# Fitting an antibody Fv to a DUF1433 domain

An aspartate on an exposed strand, followed by a tyrosine and another aspartate, marks the middle of this site on a DUF1433 domain-containing protein from Paenibacillus. A lysine-rich helix lies to one side, and strands bearing aromatic residues lie to the other. The binder is an antibody Fv. All structures and binding outcomes here are computed, and none comes from an assay.

Target sequence: MRYPTQTPVGNRNIRLLKYFSLLLLTLCTVTIATGCGGLSDKEAKTFYKKAIPIGQKYFQEHYDAEIIFTDYDINMPNSSTMFLYGYVKNDQTINISLSLDIPSMEIRSAKGPEDFIKKRIQ

Starting Fv: VH: DVQLQESGPSLVKPSQTLSLTCSVTGDSIFVENGSWIRKFPGNRLEYMGYVADEGLTFYNPSLKSRISITRDTSKNQYYLDLNSVTTEDTATYYCANYKGNYWGQGTLVTVSA VL: DIVLTQSPATLSVTPGNSVSLSCRASQSVYEELHWYQQKSHESPRLLIKFINNLLSGIPSRFSGSGSGTDFTLSINSVETEDFGMYFCQQKFSLHRTFGGGTKLEIK

Predicted complex (target, then binder):
Amino acid sequence: MRYPTQTPVGNRNIRLLKYFSLLLLTLCTVTIATGCGGLSDKEAKTFYKKAIPIGQKYFQEHYDAEIIFTDYDINMPNSSTMFLYGYVKNDQTINISLSLDIPSMEIRSAKGPEDFIKKRIQ
Amino acid sequence: DVQLQESGPSLVKPSQTLSLTCSVTGDSIFVENGSWIRKFPGNRLEYMGYVADEGLTFYNPSLKSRISITRDTSKNQYYLDLNSVTTEDTATYYCANYKGNYWGQGTLVTVSA
Amino acid sequence: DIVLTQSPATLSVTPGNSVSLSCRASQSVYEELHWYQQKSHESPRLLIKFINNLLSGIPSRFSGSGSGTDFTLSINSVETEDFGMYFCQQKFSLHRTFGGGTKLEIK
């Protein structure tokens, strides 16, 4: 028999989080269901802005590298994969890209020069 | 619904600066990541460089000492300045967004005495 | 620099026949290989991105294939509006480079 561990104070926060999660799921579902071969440019830019800090953290964590992202693209026909393009801060000769699934923001792969990619930590 | 258009001189004398403007109409999102490409006589395309978010730039190394690409987001414009031109800089100049799916019509610039 | 070598330089074809245009990269560009068409007196038009992803409005007779360093643009049953220049471009590096182009002309 489980004790009721959710207190009255936590109920209001849980409902707000639940409504926010439902709203987010509804927005994602409507976008995917109405997808006419991809995202609008504005929607894609919004995902890009969210992906930047995720990508920066990924390269710092796995490559000990600070990345400056410069642009993005989306591989139609599925529009579920976003590519971020960038370079290592202070060295524009080391170009990288990062692919992510959208809307989940799950990282798929990192690409770059072989001598950079080989230095992956973790 | 998005259009890019180059403007500037069609004739520039050697040793002068070639200055071009790219005007963007429709969606201002494309002003942030603008690029310049040129096509030489003989159909060779050269990527000249771009300006990205917050004014970050990349320049083709062969042009790096002579090129400047800037933007004014309040005017929805990119700019190209190419210093110290020679007759070898005669080309059709294009602006395009970084993704390459929107291009201006191109402007022929002749460098001649 | 990543050099893209296109062949042939010129390809003469009778409308209705099919053609393939080659692009080879001096090093792997992964899937960052894109194709442009440029007709006389027009701006370049992006046809295919990421090797094989046709842009909206591009006829299905166009297709792309390849991987790593070797890539092909194919046109099934060439139409008169298809004549012009075709360029490959790599976006793997910040120094984007184009191939030298293939001129597709009427036989």

Binder residues carry the prefix H: for the heavy chain or L: for the light chain, and target residues have none. Numbering runs sequentially along each chain. Each variant is built on the best design so far, the baseline, and compared with it.

## 1. H:N33F

Swap in H:N33F and the Fv is predicted to bind more strongly. In CDR-H1, H:Asn33 hydrogen-bonds to Asp71, whereas the phenylalanine lies against Tyr48 and Tyr72. An aromatic ring among tyrosines plausibly buries enough surface to repay the lost bond. Nearby, H:Tyr98 and H:Lys99 pick up polar contacts with Asp41. This variant becomes the baseline.

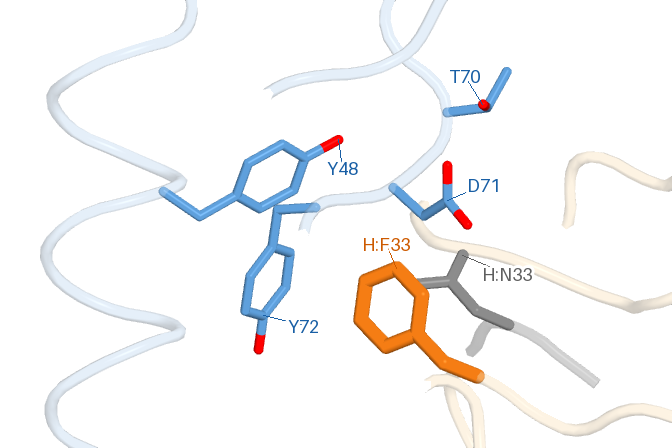
H:N33F near Tyr48, Asp71 and Tyr72, with the old side chain gray, the new one orange and target residues blue. Each close-up shows one of several predicted models, with close polar atoms joined by dashes; the text counts only contacts that most of the models share.

## 2. L:N52L

L:N52L is expected to leave affinity intact. This CDR-L2 position only grazes Asn78 as either asparagine or leucine, so its polarity probably matters little. The baseline stays.

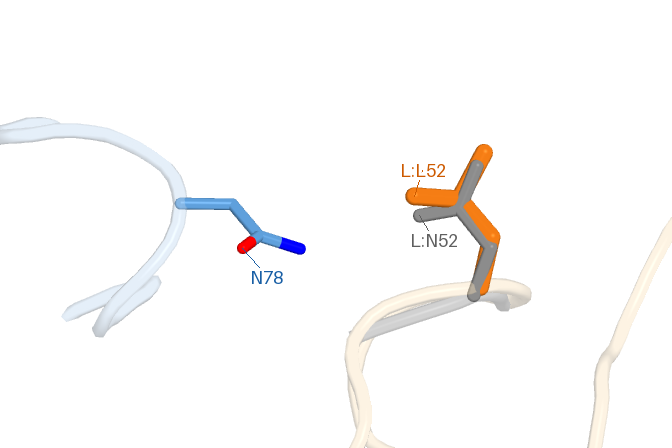
L:N52L beside Asn78.

## 3. H:Y98T

When H:Y98T is modeled, the complex is stabilized. The CDR-H3 tyrosine hydrogen-bonds to Asp41 and leans on Tyr72; threonine instead offers its hydroxyl to Asp71. Its neighbor H:Lys99 leaves Asp41, forms a salt bridge with Asp71 and hydrogen-bonds to the Tyr72 backbone. Removing the ring seems to let the loop settle on the acidic strand. The mutation joins the baseline.

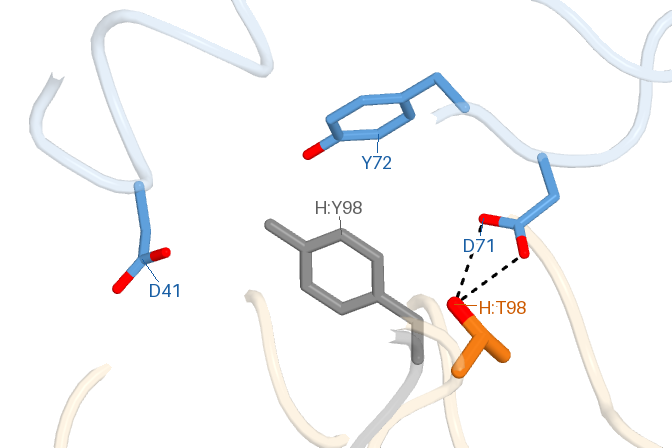
H:Y98T with Asp41, Asp71 and Tyr72.

## 4. L:Y30F and L:E32F

In silico, L:Y30F with L:E32F should raise affinity. Both sit in CDR-L1. L:Phe30 gives up the tyrosine's hydrogen bond to the Gly112 backbone but rests against Lys111 and Gly112. L:Phe32 trades the glutamate's hydrogen bond to Tyr85 for a broader seat on Phe83, Tyr85 and Ser97.

A less polar loop may suit this aromatic patch, though the credit cannot be divided between the mutations. H:Asp53 also gains hydrogen bonds to Tyr48 and the Thr70 backbone. Both mutations are carried forward.

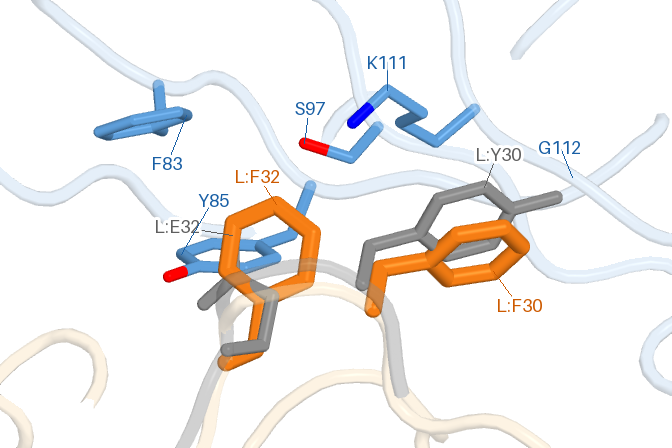
L:Y30F and L:E32F against Phe83, Tyr85, Ser97, Lys111 and Gly112.

## 5. L:L54H and L:L94Y

The pair L:L54H and L:L94Y is expected to leave binding as is. Neither leucine nor histidine at L:54 holds a steady target contact. In CDR-L3, L:Tyr94 reproduces the leucine's contacts with Tyr87 and Gln92 and its backbone hydrogen bond to Asn95, so the larger ring apparently adds little. Neither is kept.

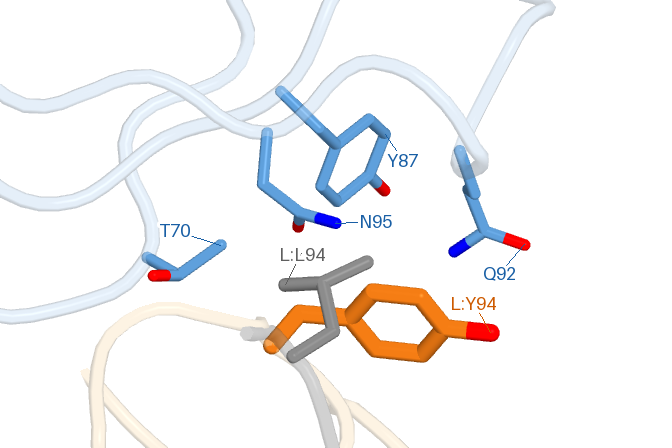
L:L94Y near Tyr87, Gln92 and Asn95.

## 6. H:D53L and H:F58H

Consider H:D53L with H:F58H: predicted affinity is neither raised nor lowered. In CDR-H2, leucine still touches Tyr48 but forfeits the aspartate's hydrogen bonds and its salt bridge to Lys49. H:His58 covers Thr70 and Tyr87 as the phenylalanine does. New contacts from H:Phe33 and H:Tyr50 may offset the polar losses. The baseline is unchanged.

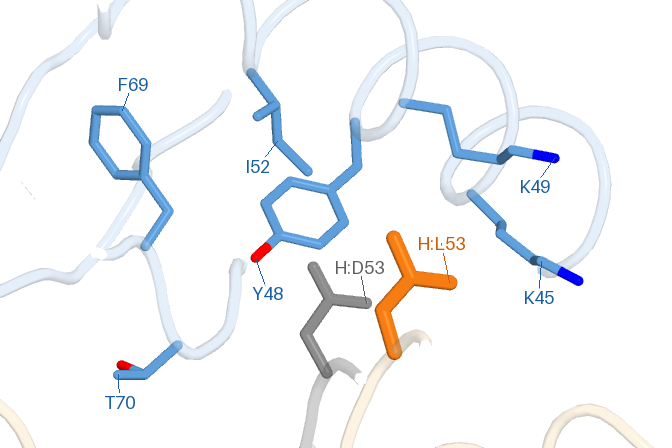
H:D53L with Tyr48, Lys49 and Thr70.

## 7. L:F32G and L:N53Q

With L:F32G and L:N53Q swapped in, the Fv is predicted to bind much like the baseline. Glycine loses the ring's seat on Phe83, Tyr85 and Ser97, and only brushes Tyr85. L:Gln53 trades a hydrogen bond to Asn75 for one to the Asn78 backbone, while L:Lys49 gains a salt bridge to Asp73.

Either such gains compensate, or the earlier CDR-L1 improvement owes more to shedding the glutamate, or to L:Phe30, than to this ring. The pair is set aside.

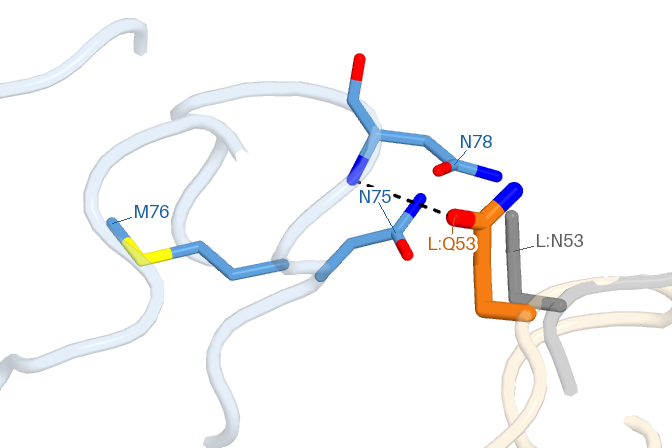
L:N53Q beside Asn75, Met76 and Asn78.

## 8. H:F30V and H:T98R

H:F30V together with H:T98R is expected to preserve affinity. Valine loses the phenylalanine's contact with Asp41. Arginine replaces the threonine's hydrogen bond with salt bridges to Asp71 and Asp73 and a bond to the Tyr72 backbone. That suits an acidic strand, but the cost of desolvating and ordering a long, charged side chain may absorb the benefit. The baseline holds.

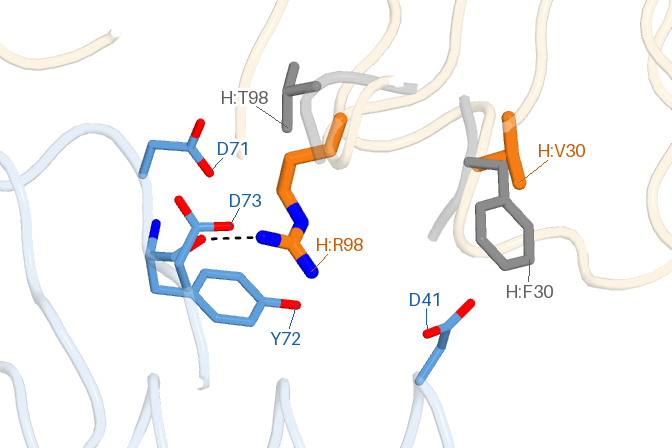
H:F30V and H:T98R with Asp41, Asp71, Tyr72 and Asp73.

## 9. H:F30V

Modeled alone, H:F30V leaves the complex about as stable. Valine scarcely reaches Asp41, so the ring's contact there seems to be worth little. This also suggests that the previous variant is not hiding a gain from arginine behind a loss from valine. H:Phe30 stays.

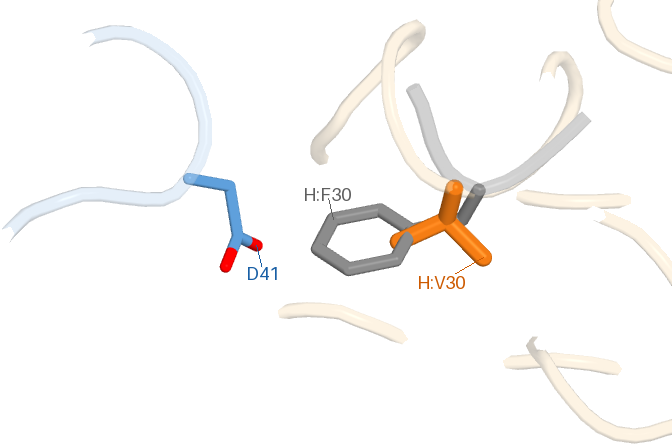
H:F30V next to Asp41.

## 10. H:D53N

In silico, H:D53N should not alter affinity. Asparagine keeps the hydrogen bonds to Tyr48 and the Thr70 backbone and adds one to the Phe69 backbone. Lys49 loses its salt bridges to both this position and H:Glu54. Taken with the leucine variant, this suggests that a charge at H:53 is dispensable. The mutation is not adopted.

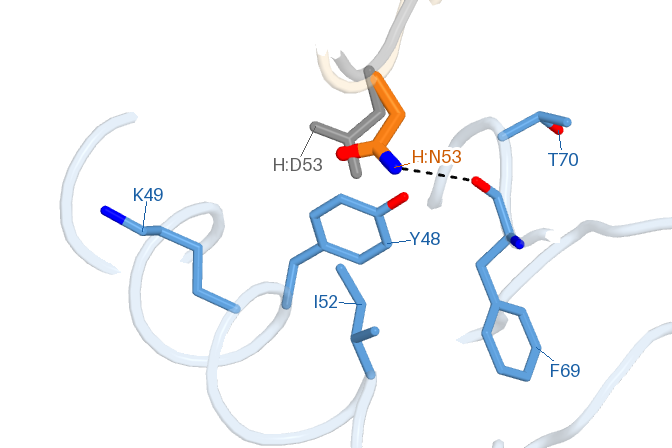
H:D53N among Tyr48, Lys49, Phe69 and Thr70.

## 11. L:F32L and L:F92L

L:F32L with L:F92L is expected to make no real difference to binding. L:Leu32 still meets Phe83 and Tyr85 but misses Ser97. In CDR-L3, L:Phe92 spans Asn95, Ile96, Lys111 and Gly112, whereas leucine only skims the strand from Asn95 to Ser97. The contacts do not clearly explain why that loss is tolerated. Both phenylalanines remain.

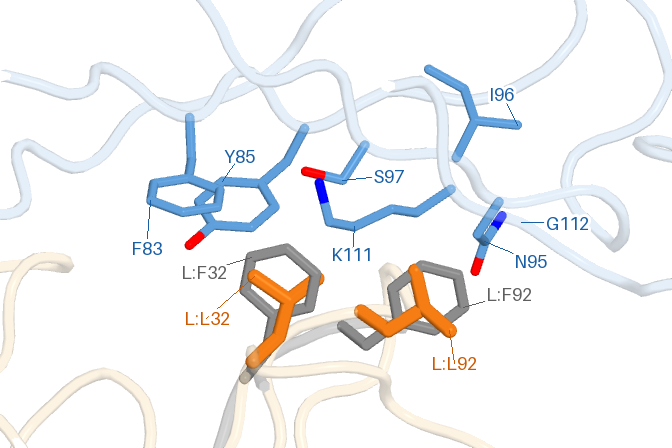
L:F32L and L:F92L with Phe83, Tyr85, Asn95, Ile96, Lys111 and Gly112.

## 12. L:L94D

Take L:L94D: computed affinity is level with the baseline. Aspartate abandons the leucine's contact with Tyr87 but hydrogen-bonds to Gln92 and Asn95. The backbone bond to Asn95 persists with leucine, tyrosine and aspartate alike, which may be why such different side chains are interchangeable. The baseline keeps leucine.

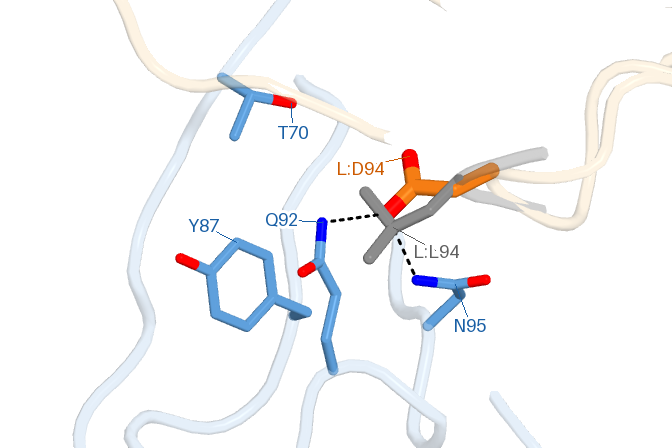
L:L94D near Tyr87, Gln92 and Asn95.

## 13. L:F50Y and L:R96I

Swap in L:F50Y and L:R96I, and predicted binding ends up about where it was. In CDR-L2, tyrosine keeps the ring against Asp73, Asn75 and Phe83 and adds hydrogen bonds to Asp73 and Tyr85. Isoleucine in CDR-L3 loses the arginine's salt bridge to Asp71, and the bridge from L:Lys91 to Asp73 also goes. Gains and losses may cancel, but the pair cannot show that. Neither is carried forward.

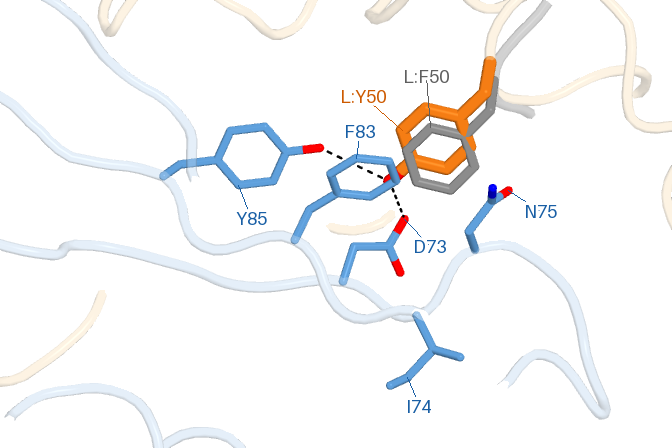
L:F50Y with Asp73, Asn75, Phe83 and Tyr85.

## 14. H:T98Y and L:K91Y

The combination of H:T98Y and L:K91Y is expected to lower affinity. The restored H:Tyr98 touches Tyr72 but lacks the threonine's bond to Asp71, and H:Lys99 again leaves Asp71 for Asp41. In CDR-L3, L:Tyr91 hydrogen-bonds to Asp71 and contacts Tyr85 but gives up the lysine's salt bridge to Asp73, which L:Lys49 takes over.

Since this undoes the favorable change in variant 3, H:Tyr98 is a likely contributor; the share of L:Tyr91 is unknown. The baseline stands.

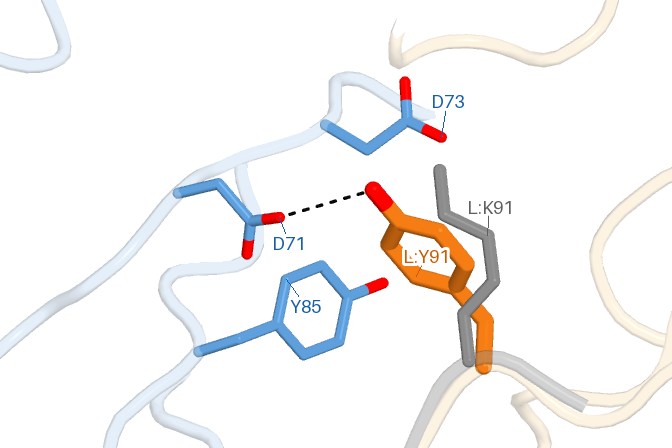
L:K91Y beside Asp71, Asp73 and Tyr85.

## 15. L:F50I

When L:F50I is modeled, the stability of the complex is essentially unaffected. Isoleucine loses the contact with Asp73 but retains Asn75 and Phe83, so a branched hydrophobic side chain appears to be enough here. The baseline keeps phenylalanine.

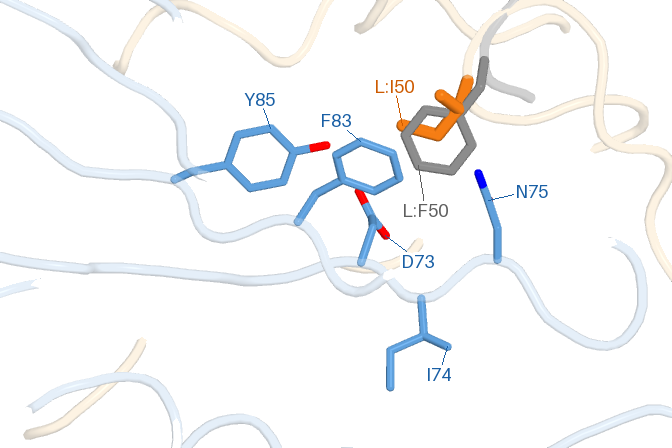
L:F50I with Asp73, Asn75 and Phe83.

## 16. L:L54W

In silico, L:L54W should leave affinity where it is. Tryptophan, like leucine and histidine at this CDR-L2 position, finds no lasting contact with the target, so its bulk presumably goes unused. It is not kept.

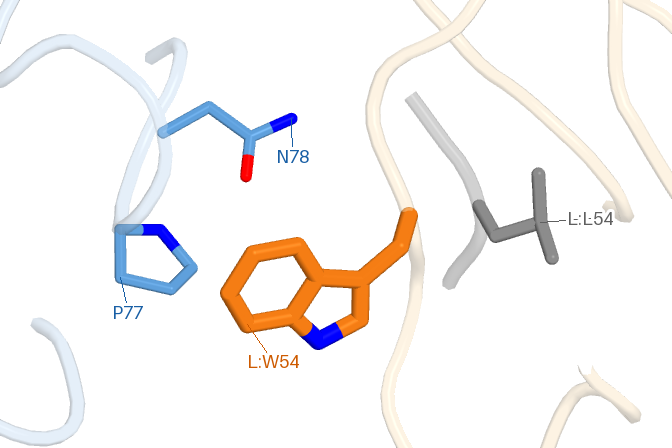
L:L54W with Pro77 and Asn78.

## 17. L:S93T

L:S93T is expected to leave binding unchanged. Threonine sits more closely against Asn95 than the CDR-L3 serine does, while L:Asn53 loses hold of Asn78. An extra methyl group here seems too small a change to matter. The baseline is retained.

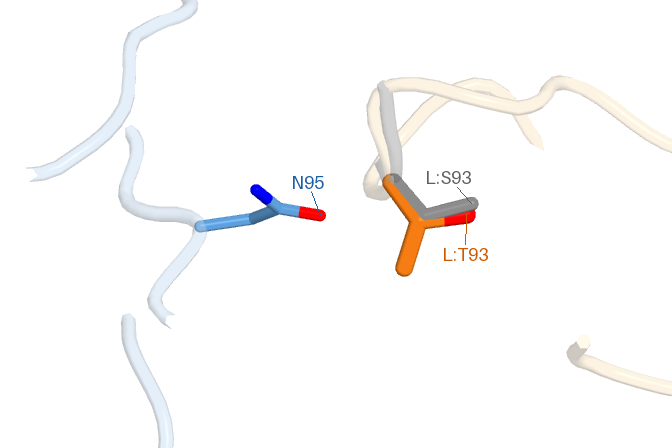
L:S93T against Asn95.

## The resulting design

The best design is variant 4, which carries H:N33F, H:Y98T, L:Y30F and L:E32F. It is predicted to bind far better than the starting Fv, and its interface is modeled with confidence.

Final Fv: VH: DVQLQESGPSLVKPSQTLSLTCSVTGDSIFVEFGSWIRKFPGNRLEYMGYVADEGLTFYNPSLKSRISITRDTSKNQYYLDLNSVTTEDTATYYCANTKGNYWGQGTLVTVSA VL: DIVLTQSPATLSVTPGNSVSLSCRASQSVFEFLHWYQQKSHESPRLLIKFINNLLSGIPSRFSGSGSGTDFTLSINSVETEDFGMYFCQQKFSLHRTFGGGTKLEIK

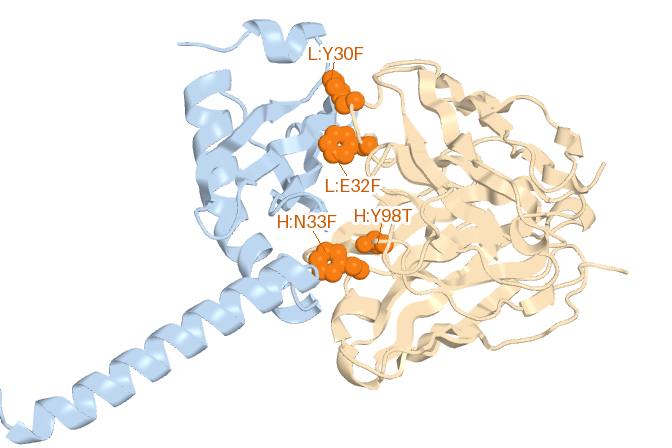
The whole final complex, with the target pale blue, the binder pale orange and side chains that differ from the start as orange spheres.

## What this target wants

The predictions favor hydrogen-bond donors and positive charge facing Asp71 and Asp73. H:Thr98, H:Lys99 and L:Arg96 converge on Asp71, and L:Lys91 pairs with Asp73. Threonine suffices at H:98, and arginine brings no further predicted gain. Beside this polar center, the models prefer phenylalanine to asparagine at H:33, against Tyr72.

In CDR-L1, the predictions favor the phenylalanine pair at L:30 and L:32, covering Lys111, Gly112, Phe83 and Tyr85, although variants with smaller, uncharged residues at L:32 do about as well. Hydrophobic side chains at L:50 and L:92 extend this surface without apparently needing to be aromatic. L:94 accepts varied side chains while its backbone holds Asn95. Acidic residues meet Lys45, Lys49 and Lys111 around the rim, but the bridges to Lys49 look expendable.

The main thing the predictions discourage is tyrosine at H:98, which alongside H:Phe33 goes with H:Lys99 turning away from Asp71. The original tyrosine and glutamate pairing at L:30 and L:32 is also less favored, and added hydrophobic bulk at L:52 or L:54, where the target is hardly within reach, brings no predicted benefit.